# A minibinder against a Bacteroidota beta-N-acetylhexosaminidase

We begin with a 64-residue minibinder that lays one strand alongside a strand of its target and rests a helix against the neighboring helices. The target is a beta-N-acetylhexosaminidase from Bacteroidota, possibly just one domain of it.

Target sequence: MAHATLEPNTIVQYWARDSTENKNAFSAVKQNAKILMSPATKAYLDMKYDKTTKIGLDWAGTIEVDAAYNWSLENHIEGISKENIIGVEAPLWTETVENLKDLEYLAFPRVIGLAEIGWTPTSQRNWEEYKVRLGKHKDRLDALNINYYDSKLVPWQSVATDTIIKVTK

Starting binder: MKYSLEDIFFPENDLPFIPTLIVSKNKDKKKEIKLLLKLKKKISIILKKITPKGIRVSVTIEIN

Predicted structure:
């Protein structure tokens, strides 16, 4: 990669869990290639959410809902600018998947936040504001019978139930 | 990299987001493709309701 000549319009996927691929990203940018951002520590939908997650992998760590949202596409690789980035990718490998509910659990809700990274500049994104917006989508997820990860980080809102909730901390 | 771009929704005025659904090694490809198509449909429906720009889902099959 570092000494290879790339054809015009080449797209190079950045999926590394650490900086070892940064040299390859720099070499690609010098040759006018574009980077498809897919860092395994932020964007891989087949990583587990947390220690309670029974399906999925964890070789790149776990990716809770906030981690999938709260990163900067254009600043993830120091020295690589937005002009060099053609998009953000969220892979979902089916290795541990047996049925549709497994797929839904791994993709939702974090796929929603990952999509916003492509549409909203980092300076305009805020996790504390976003988590409230995400929680308001509970009825949409339920209406489609989506088996989503019920993250404790998200203030889920349900219109169907009036429940007295004991406030702690 | 091998991506099907026609299956990707491109947000207006910003960078595209590409959920890439990949059949892993040693999986029944026909079964997995059927499941991935169902997930792709649900992702598309949800993202259309959440954002006016739309999102496409790509389906990539890895051969081993």
């Amino acid at each position: 990669m570092a000494h290879a000549t790339l054809e015009p319009n080449t797209i190079v996927q950045y999926w590394a869990r650490d900086s070892t691929e940064n040299k390859n990203a720099f070499s690609a940018v010098k040759q006018n290639a574009k980077i498809l951002m897919s860092p395994a520590t932020k964007a891989y939908l087949d990583m587990k959410y947390d220690k309670t997650t029974k399906i999925g992998l964890d070789w790149a760590g776990t990716i809770e809902v906030d981690a999938a949202y709260n990163w900067s596409l254009e600043n993830h690789i120091e020295g690589i600018s937005k002009e060099n980035i053609i998009g953000v990718e969220a892979p979902l490998w089916t290795e541990t998947v047996e049925n549709l509910k497994d797929l839904e659990y791994l993709a939702f809700p974090r796929v929603i936040g990952l999509a916003e990274i492509g549409w909203t500049p980092t300076s305009q994104r805020n996790w504390e504001e976003y988590k409230v917006r995400l929680g308001k989508h509970k009825d949409r997820l339920d209406a489609l019978n989506i088996n989503y990860y019920d993250s404790k980080l998200v203030p889920w809102q349900s219109v169907a139930t009036d429940t007295i909730i004991k406030v702690t901390k | 990299m091998k991506y099907s771009l026609e299956d990707i929704f491109f947000p207006e005025n910003d960078l595209p987001f590409i959920p890439t659904l990949i059949v892993s090694k040693n999986k029944d490809k026909k079964k997995e493709i059927k499941l991935l198509l169902k997930l792709k449909k649900k992702i598309s429906i949800i993202l259309k309701k959440i954002t006016p720009k739309g999102i496409r889902v790509s389906v990539t099959i890895e051969i081993n």

All structures and binding effects here are computed, and none has been tested experimentally.

The binder's second strand pairs with the target backbone from Val88 to Thr94, while its helix covers target Leu103, Phe108 and Leu144. Each candidate carries substitutions in the binder and is compared with the parent sequence, meaning the best design so far.

## I18F+V23L+K27L+I43L

Binder Ile18 makes backbone hydrogen bonds to target Val88 and Ala90, and Val23 grazes target Thr94. Lys27 bonds to the target's Val97 backbone, and Ile43 rests on target Phe108.

This variant shows poorer predicted binding. The binder shifts, and although Leu43 adds target Val111, the hydrogen bonds at positions 18 and 27 disappear. Disturbed strand pairing is a plausible cause, though we cannot blame one substitution.

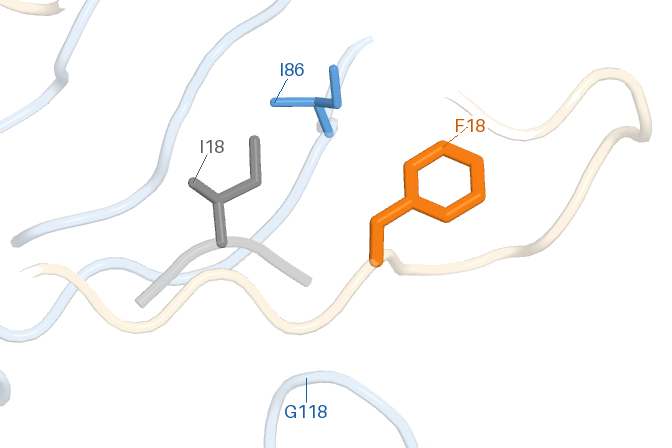
I18F near target Ile86 and Gly118, with the old binder laid onto the new pose: old side chain gray, new one orange, target residues blue. Here and below, any dashes link polar atoms that lie close in one sampled model; a bond that most other predictions lack is treated as absent in the text.

## G54R

Gly54 sits in a binder loop without steady target contact.

The predicted call: G54R reduces binding. Arginine finds no partner either, and binder Leu15 loses target Ile85. The contacts explain little, but the loop may need a backbone shape that glycine adopts more easily.

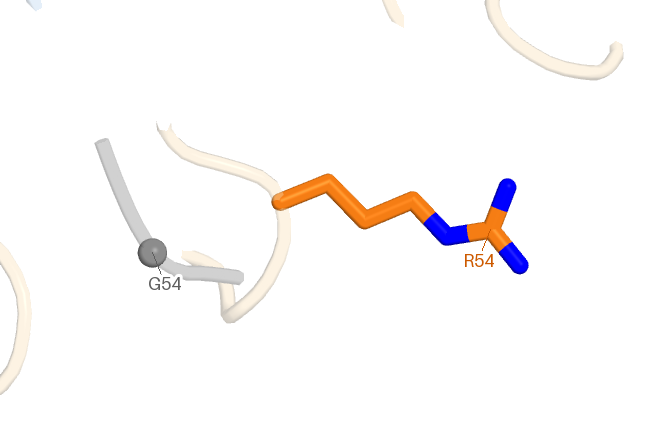
G54R, with no target residue close enough to draw.

## P19I+K27S+L36M

Pro19, on the binder's pairing strand, brushes target Ala90. Lys27 bonds to target Val97, and the binder's helical Leu36 lies against target Thr94 and Leu103.

The mutant should bind about as well as the parent sequence, which we keep. Ile19 gains target Val111, Met36 preserves leucine's contacts, and Ser27 loses the hydrogen bond. Gains and losses may cancel.

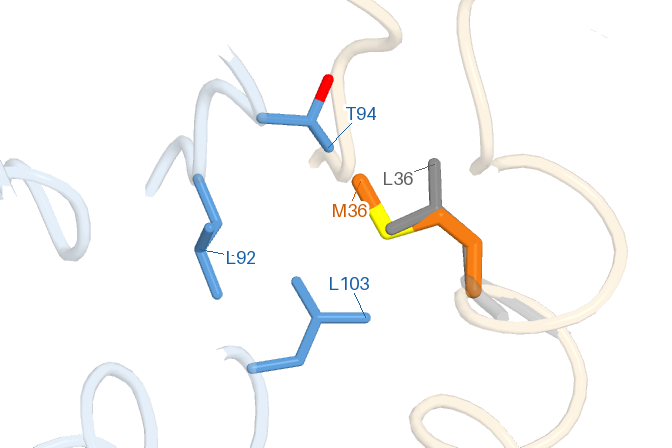
L36M beside target Leu92, Thr94 and Leu103.

## L39M+K42F+I50N

Along the binder helix, Leu39 fits against target Leu103, Glu104, Ala107 and Phe108. Lys42 forms a salt bridge with target Glu104, and Ile50 meets target Ile112 and His137.

So, this candidate versus the parent sequence: it is predicted to bind far more weakly. No reliable pose emerges. Removing a charge pair while altering two hydrophobic contacts may undermine the whole helix face.

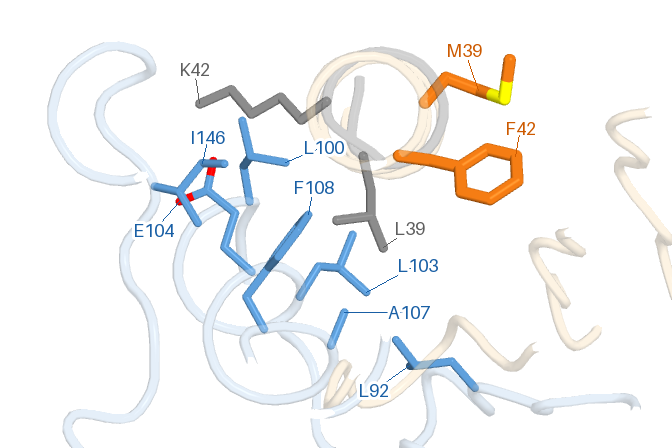
L39M+K42F laid onto the earlier pose, near target Leu103, Glu104, Ala107 and Phe108.

## L21F+E32R+K42Q

Leu21, on the binder strand, touches target Leu92. In the helix, Glu32 hydrogen-bonds to target Thr94, and Lys42 pairs with target Glu104.

Predicted binding strength seems lower than for the parent sequence. Phe21 keeps its partner, and Arg32 bonds to the target's Val97 backbone as binder Lys27 lets go. Gln42 still hydrogen-bonds to Glu104 but is neutral, so the lost salt bridge may contribute.

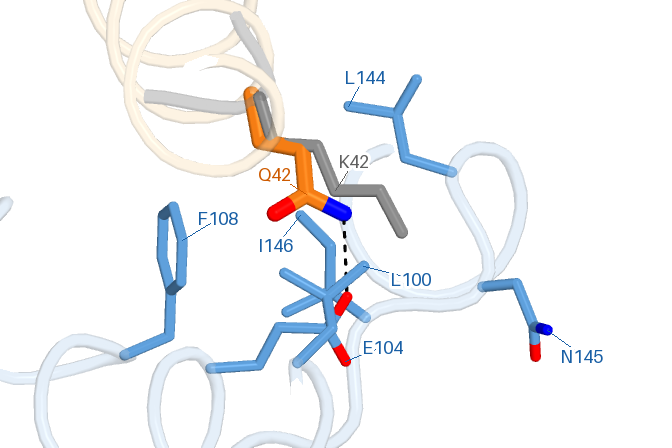
K42Q beside target Glu104, Phe108 and Ile146.

## Y3I+K27Q+L36S+I50Q

Tyr3, in the binder's first strand, touches target Leu36 and hydrogen-bonds to target Glu89. Lys27 bonds to target Val97. The binder's own Leu36 covers target Thr94 and Leu103, and Ile50 covers target Ile112 and His137.

The variant shows much poorer predicted binding, and the model cannot place it with confidence. Turning two hydrophobic helix contacts polar is a likely liability, though the other substitutions may share the cost.

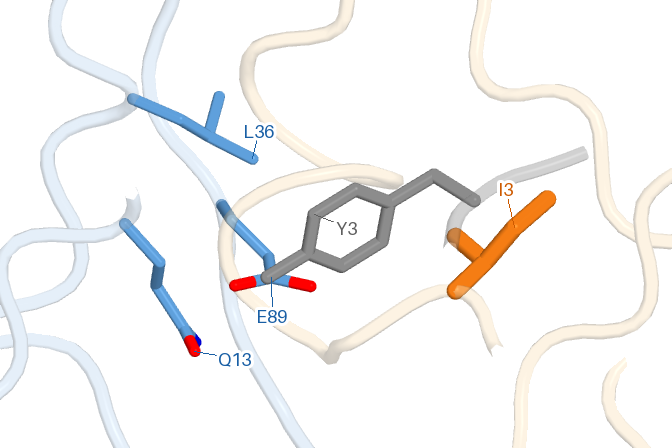
Y3I laid onto the earlier pose, near target Gln13, Leu36 and Glu89.

## L47F+I50L+K53M

Toward the end of the binder helix, Leu47 meets target Ala115, and Ile50 meets target Ile112 and His137. Lys53, in the following loop, has no steady partner.

Our predicted call is a large reduction in binding. Phe47 reaches target Val111, but the pose moves, Leu50 disengages and Met53 only skims target Trp119. Perhaps the aromatic ring is too bulky for the helix to sit as before.

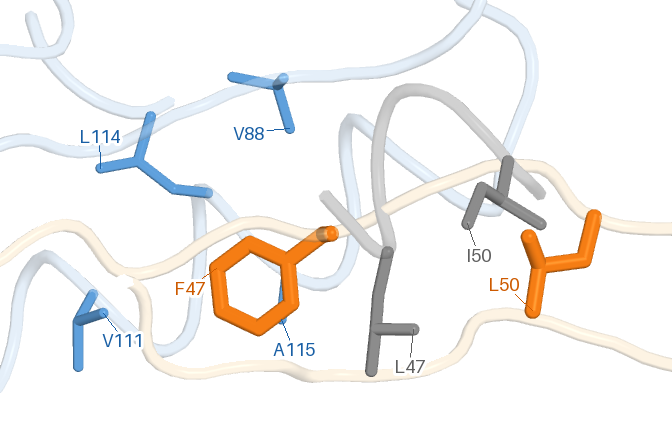
L47F+I50L near target Val88, Val111, Leu114 and Ala115, with the old binder laid onto the new pose.

## D14Q

Asp14, in the loop before the binder's pairing strand, makes a salt bridge with target Lys82 and touches target Trp119.

The D14Q mutant should bind more avidly, and it becomes the parent sequence. Gln14 keeps the tryptophan contact and gives up the salt bridge, while binder Lys42 gains a bond to the target's Asn145 backbone. Some packing is lost elsewhere, so the contacts offer no clear explanation. A neutral amide may be easier to shield from water here than a carboxylate.

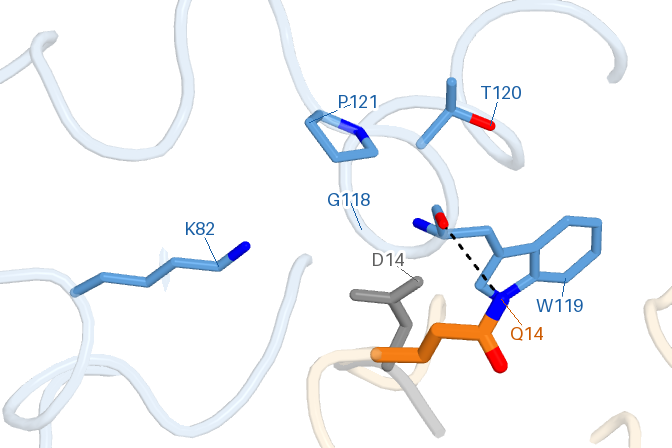
D14Q beside target Lys82, Gly118 and Trp119.

## S4I+E32M+I55Y

Binder Ser4, in the first strand, has no steady contact. Glu32 hydrogen-bonds to target Thr94, and Ile55, in the third strand, leans on target Trp119.

So, variant versus parent sequence: the variant is predicted to bind tighter, and all three substitutions go forward. Met32 nestles against target Thr94, Val97 and Leu103, Tyr55 adds a hydrogen bond to Trp119, and Ile4 stays unengaged. Methionine plausibly suits that largely nonpolar patch better than glutamate, but its share is not isolated.

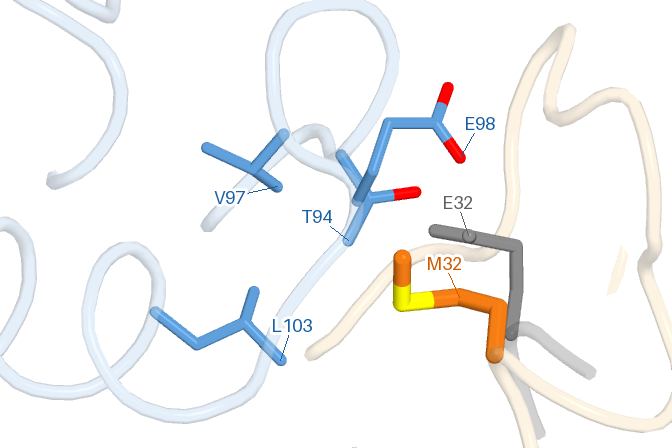
E32M among target Thr94, Val97, Glu98 and Leu103.

## P16V

Pro16, just before the binder's pairing strand, touches target Ile86 and Gly87 and makes a backbone bond to target Val88.

Computed binding strength seems level with the parent sequence, so proline stays. Val16 keeps the backbone bond and moves its packing to target Gly118 and Trp119, apparently an even trade.

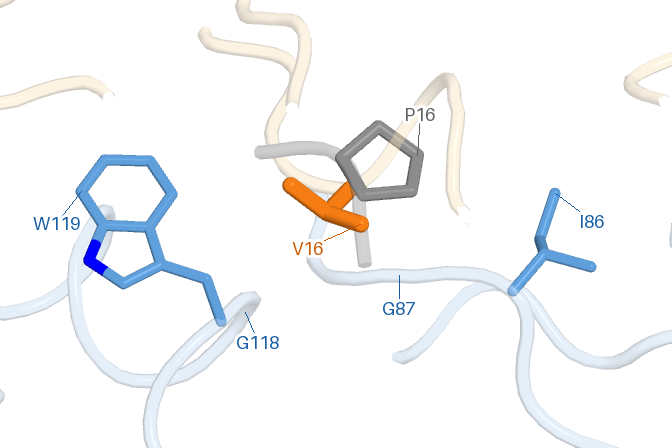
P16V near target Ile86, Gly87, Gly118 and Trp119.

## L5Y+L21M+K49Y

On the binder strands, Leu5 touches target Ile11 and Ile86, and Leu21 touches target Leu92. Helical Lys49 lies against target Arg140, a like charge.

This candidate shows poorer predicted binding. Tyr49 keeps its contact without the repulsion, but Tyr5 merely brushes target Gln124 and Met21 hardly reaches Leu92. Losing two leucines' packing probably outweighs any electrostatic relief.

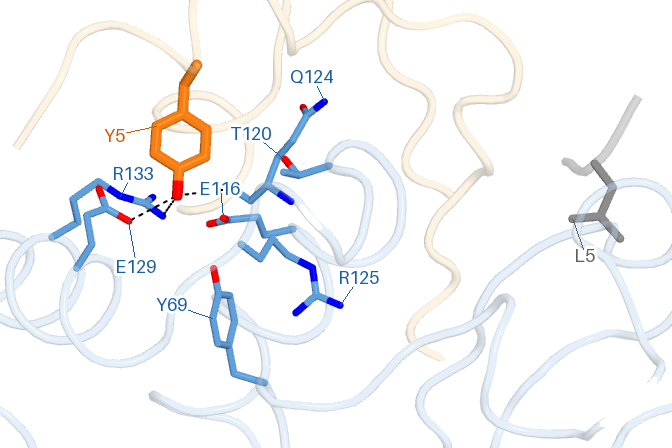
L5Y near target Thr120, Gln124 and Arg125, with the old binder laid onto the new pose.

## T20I+I22V+L35K+I46L

Binder Thr20 and Ile22 pair with the target strand, and Thr20 also hydrogen-bonds to target Glu89. In the helix, Leu35 touches target Asn99, while Ile46 sits among target Phe108, Ile112, Arg140, Leu141, Leu144 and Ile146.

The prediction here is reduced binding. Strand pairing survives at Ile20 and Val22, and Lys35 bonds to the target's Glu98 backbone. However, Ile20 has no hydroxyl for Glu89, and Leu46 loses Arg140 and Ile146. Either loss could matter; even isomers like leucine and isoleucine fill a pocket differently.

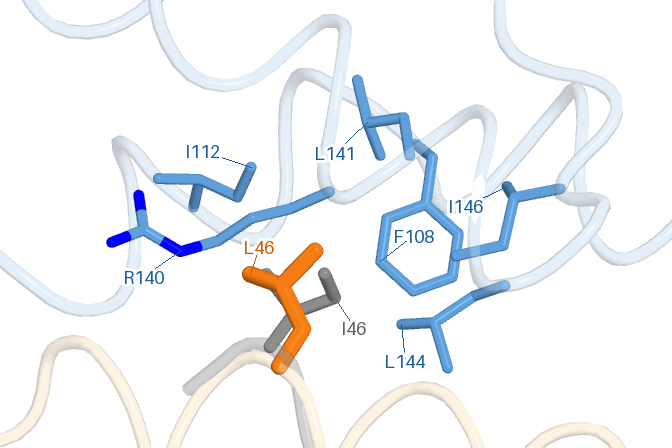
I46L among target Phe108, Ile112, Arg140, Leu141, Leu144 and Ile146.

## L15I+P16V+L39N+V57T

In the binder loop, Leu15 touches target Ile85, Ile86 and Gly118, and Pro16 touches target Ile86 and Gly87. Leu39 covers target Leu103, Glu104, Ala107 and Phe108, and third-strand Val57 grazes target Trp119.

The mutant should bind less avidly than the parent sequence. The loop contacts rearrange and Thr57 settles on Trp119, but Asn39 retains only Leu103. Since P16V alone is neutral, a polar amide in that hydrophobic site is a reasonable suspect.

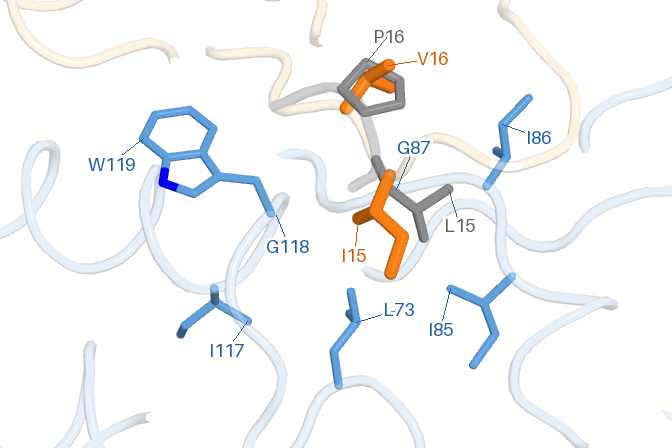
L15I+P16V near target Leu73, Ile86, Gly87 and Gly118.

## P16V+P19V+I45K+N64D

Binder Pro16 contacts target Ile86 and Gly87, and Pro19 lightly touches target Ala90 and Val111. Helical Ile45 meets target Leu144, and terminal Asn64 meets target Trp93.

So, against the parent sequence, this variant is expected to bind tighter, and we carry all four substitutions forward. Val16 turns to target Gly118 and Trp119, Val19 makes only light contacts, and Lys45 and Asp64 keep the old partners. Binder Ile18 and Ile22 gain packing, while Leu15 loses contacts. Valine favors strands more than proline does, so position 19 may help. P16V alone brings no gain, which points to its companions or the combination.

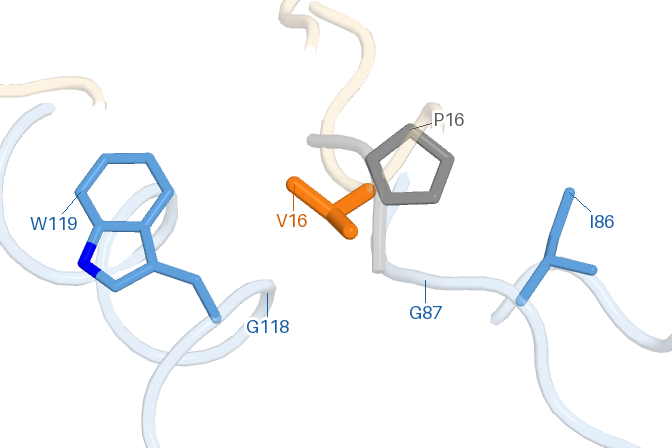
P16V beside target Ile86, Gly87, Gly118 and Trp119.

## L21W+N26K+Y55D

Binder Leu21 rests on target Leu92, loop residue Asn26 bonds to the target's Glu95 backbone, and Tyr55 lies against target Trp119.

Modeled binding strength seems far lower than for the parent sequence. Trp21 still reaches Leu92, but Lys26 and Asp55 both lose steady contact. A small, charged aspartate is probably a poor replacement for a ring beside tryptophan, and extra bulk at position 21 may add strain.

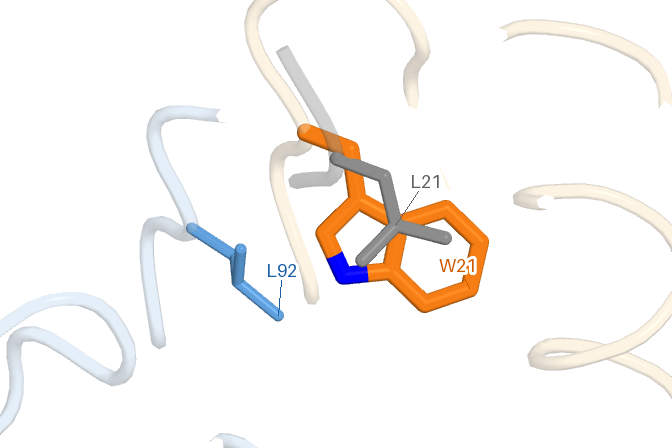
L21W against target Leu92.

## M32I

Met32, early in the binder helix, now touches target Thr94 and Val97.

The M32I variant shows essentially unchanged predicted binding, so methionine stays. Ile32 keeps only Thr94, while nearby hydrogen bonds rearrange. The site seems to accept either hydrophobic shape.

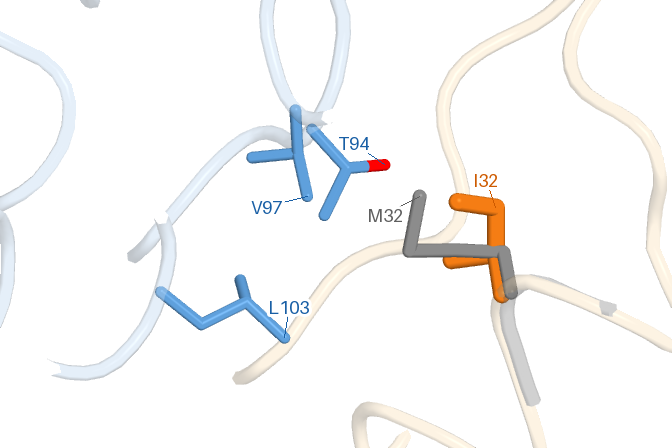
M32I near target Thr94, Val97 and Leu103.

## F17Y+T20Y+I46R

On the binder strand, Phe17 sits among target Val88, Ala90, Val111, Leu114 and Ala115, and Thr20 bonds to target Glu89. Ile46 fills the site around target Phe108, Ile112 and Ile146.

The predicted call: these substitutions reduce binding. Tyr17 bonds to the target's Val111 backbone, but Tyr20 loses the Glu89 hydrogen bond. Arg46 bonds to target His137 while losing Ile112 and Ile146 and approaching the target's positive Arg140. The new bonds apparently cannot repay those costs.

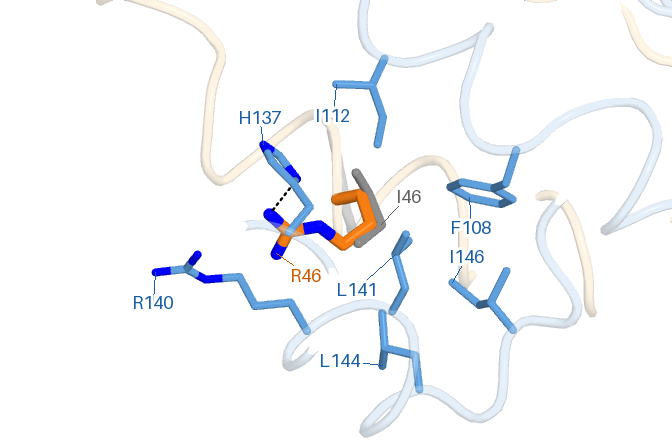
I46R among target Phe108, Ile112, His137 and Arg140.

## I18V

Binder Ile18 touches target Leu36 and Glu89 and makes backbone bonds to target Val88 and Ala90.

The I18V mutant should bind much as the parent sequence does, and we keep isoleucine. Val18 preserves all those contacts, suggesting that a smaller beta-branched side chain is enough.

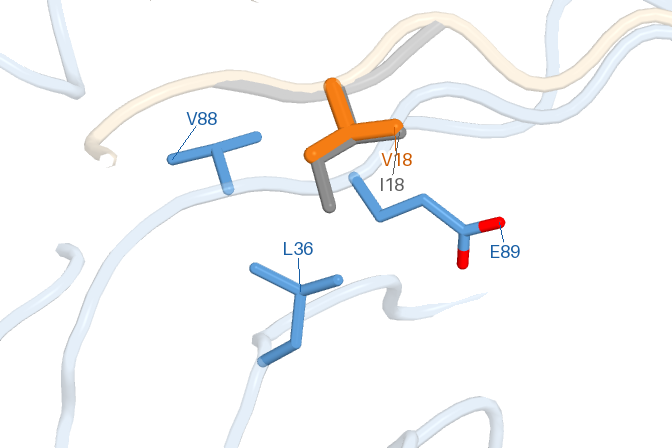
I18V beside target Leu36, Val88 and Glu89.

## F17H+K42F+I43L

Binder Phe17 occupies the hydrophobic pocket between target Val88 and Leu114. Lys42 pairs with target Glu104 and bonds to the backbone of target Leu144 and Asn145, while Ile43 touches target Phe108.

So, candidate versus parent sequence: the candidate is predicted to bind more weakly. His17 keeps only target Val88 and Ala115. Phe42 makes packing contacts but none of lysine's polar bonds, and Leu43 adds target Val111. An underfilled pocket and a missing salt bridge could both contribute.

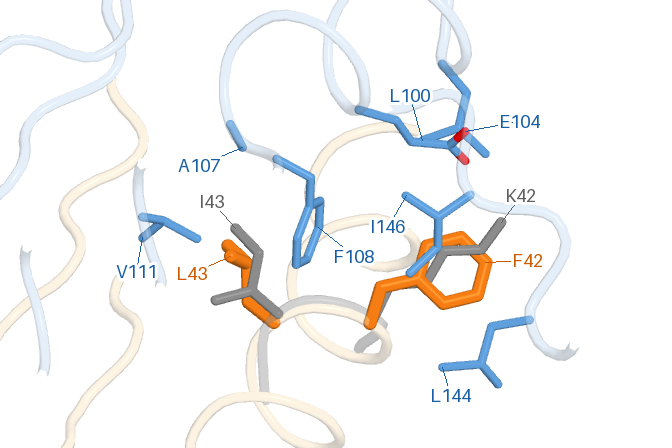
K42F+I43L near target Glu104, Phe108, Val111 and Leu144.

## S4I+D14Q+P16V+P19V+E32M+I45K+I55Y+N64D

These eight retained substitutions give our best design. It has a confidently modeled interface and is predicted to bind far better than the starting binder.

Final binder: MKYILEDIFFPENQLVFIVTLIVSKNKDKKKMIKLLLKLKKKISKILKKITPKGYRVSVTIEID

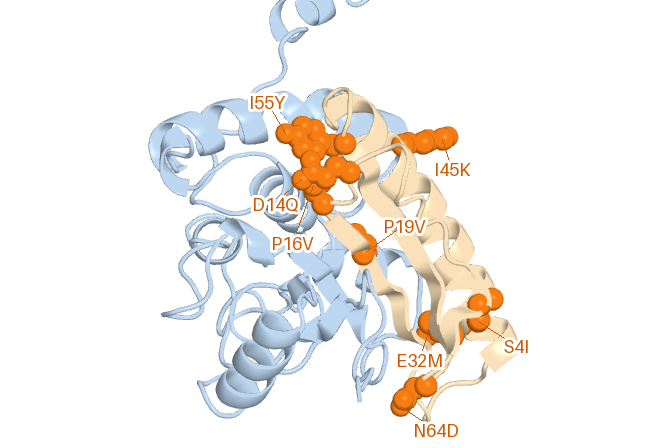
The final complex, with the target pale blue, the binder pale orange and side chains that differ from the start as orange spheres.

What does this target want? The predictions favor a binder strand, positions 17 to 22, paired with the target backbone from Val88 to Thr94. They favor phenylalanine at 17 for the hydrophobic pocket, isoleucine or valine at 18, threonine at 20 for target Glu89, and leucine at 21 for target Leu92.

On the binder helix, they favor methionine or isoleucine at 32, leucine or methionine at 36, and aliphatic side chains at 39, 43, 46, 47 and 50, with lysine at 42 facing target Glu104. Around target Trp119, they favor glutamine over aspartate at binder position 14 and tyrosine at 55, with glycine kept at 54.

Most of these preferences are inferred from grouped substitutions, so hold them loosely. The predictions argue against bulky rings at binder positions 18, 20, 21 and 47, polar replacements on the helix's hydrophobic face, a positive charge at 46 beside target Arg140, and losing the charge at 42.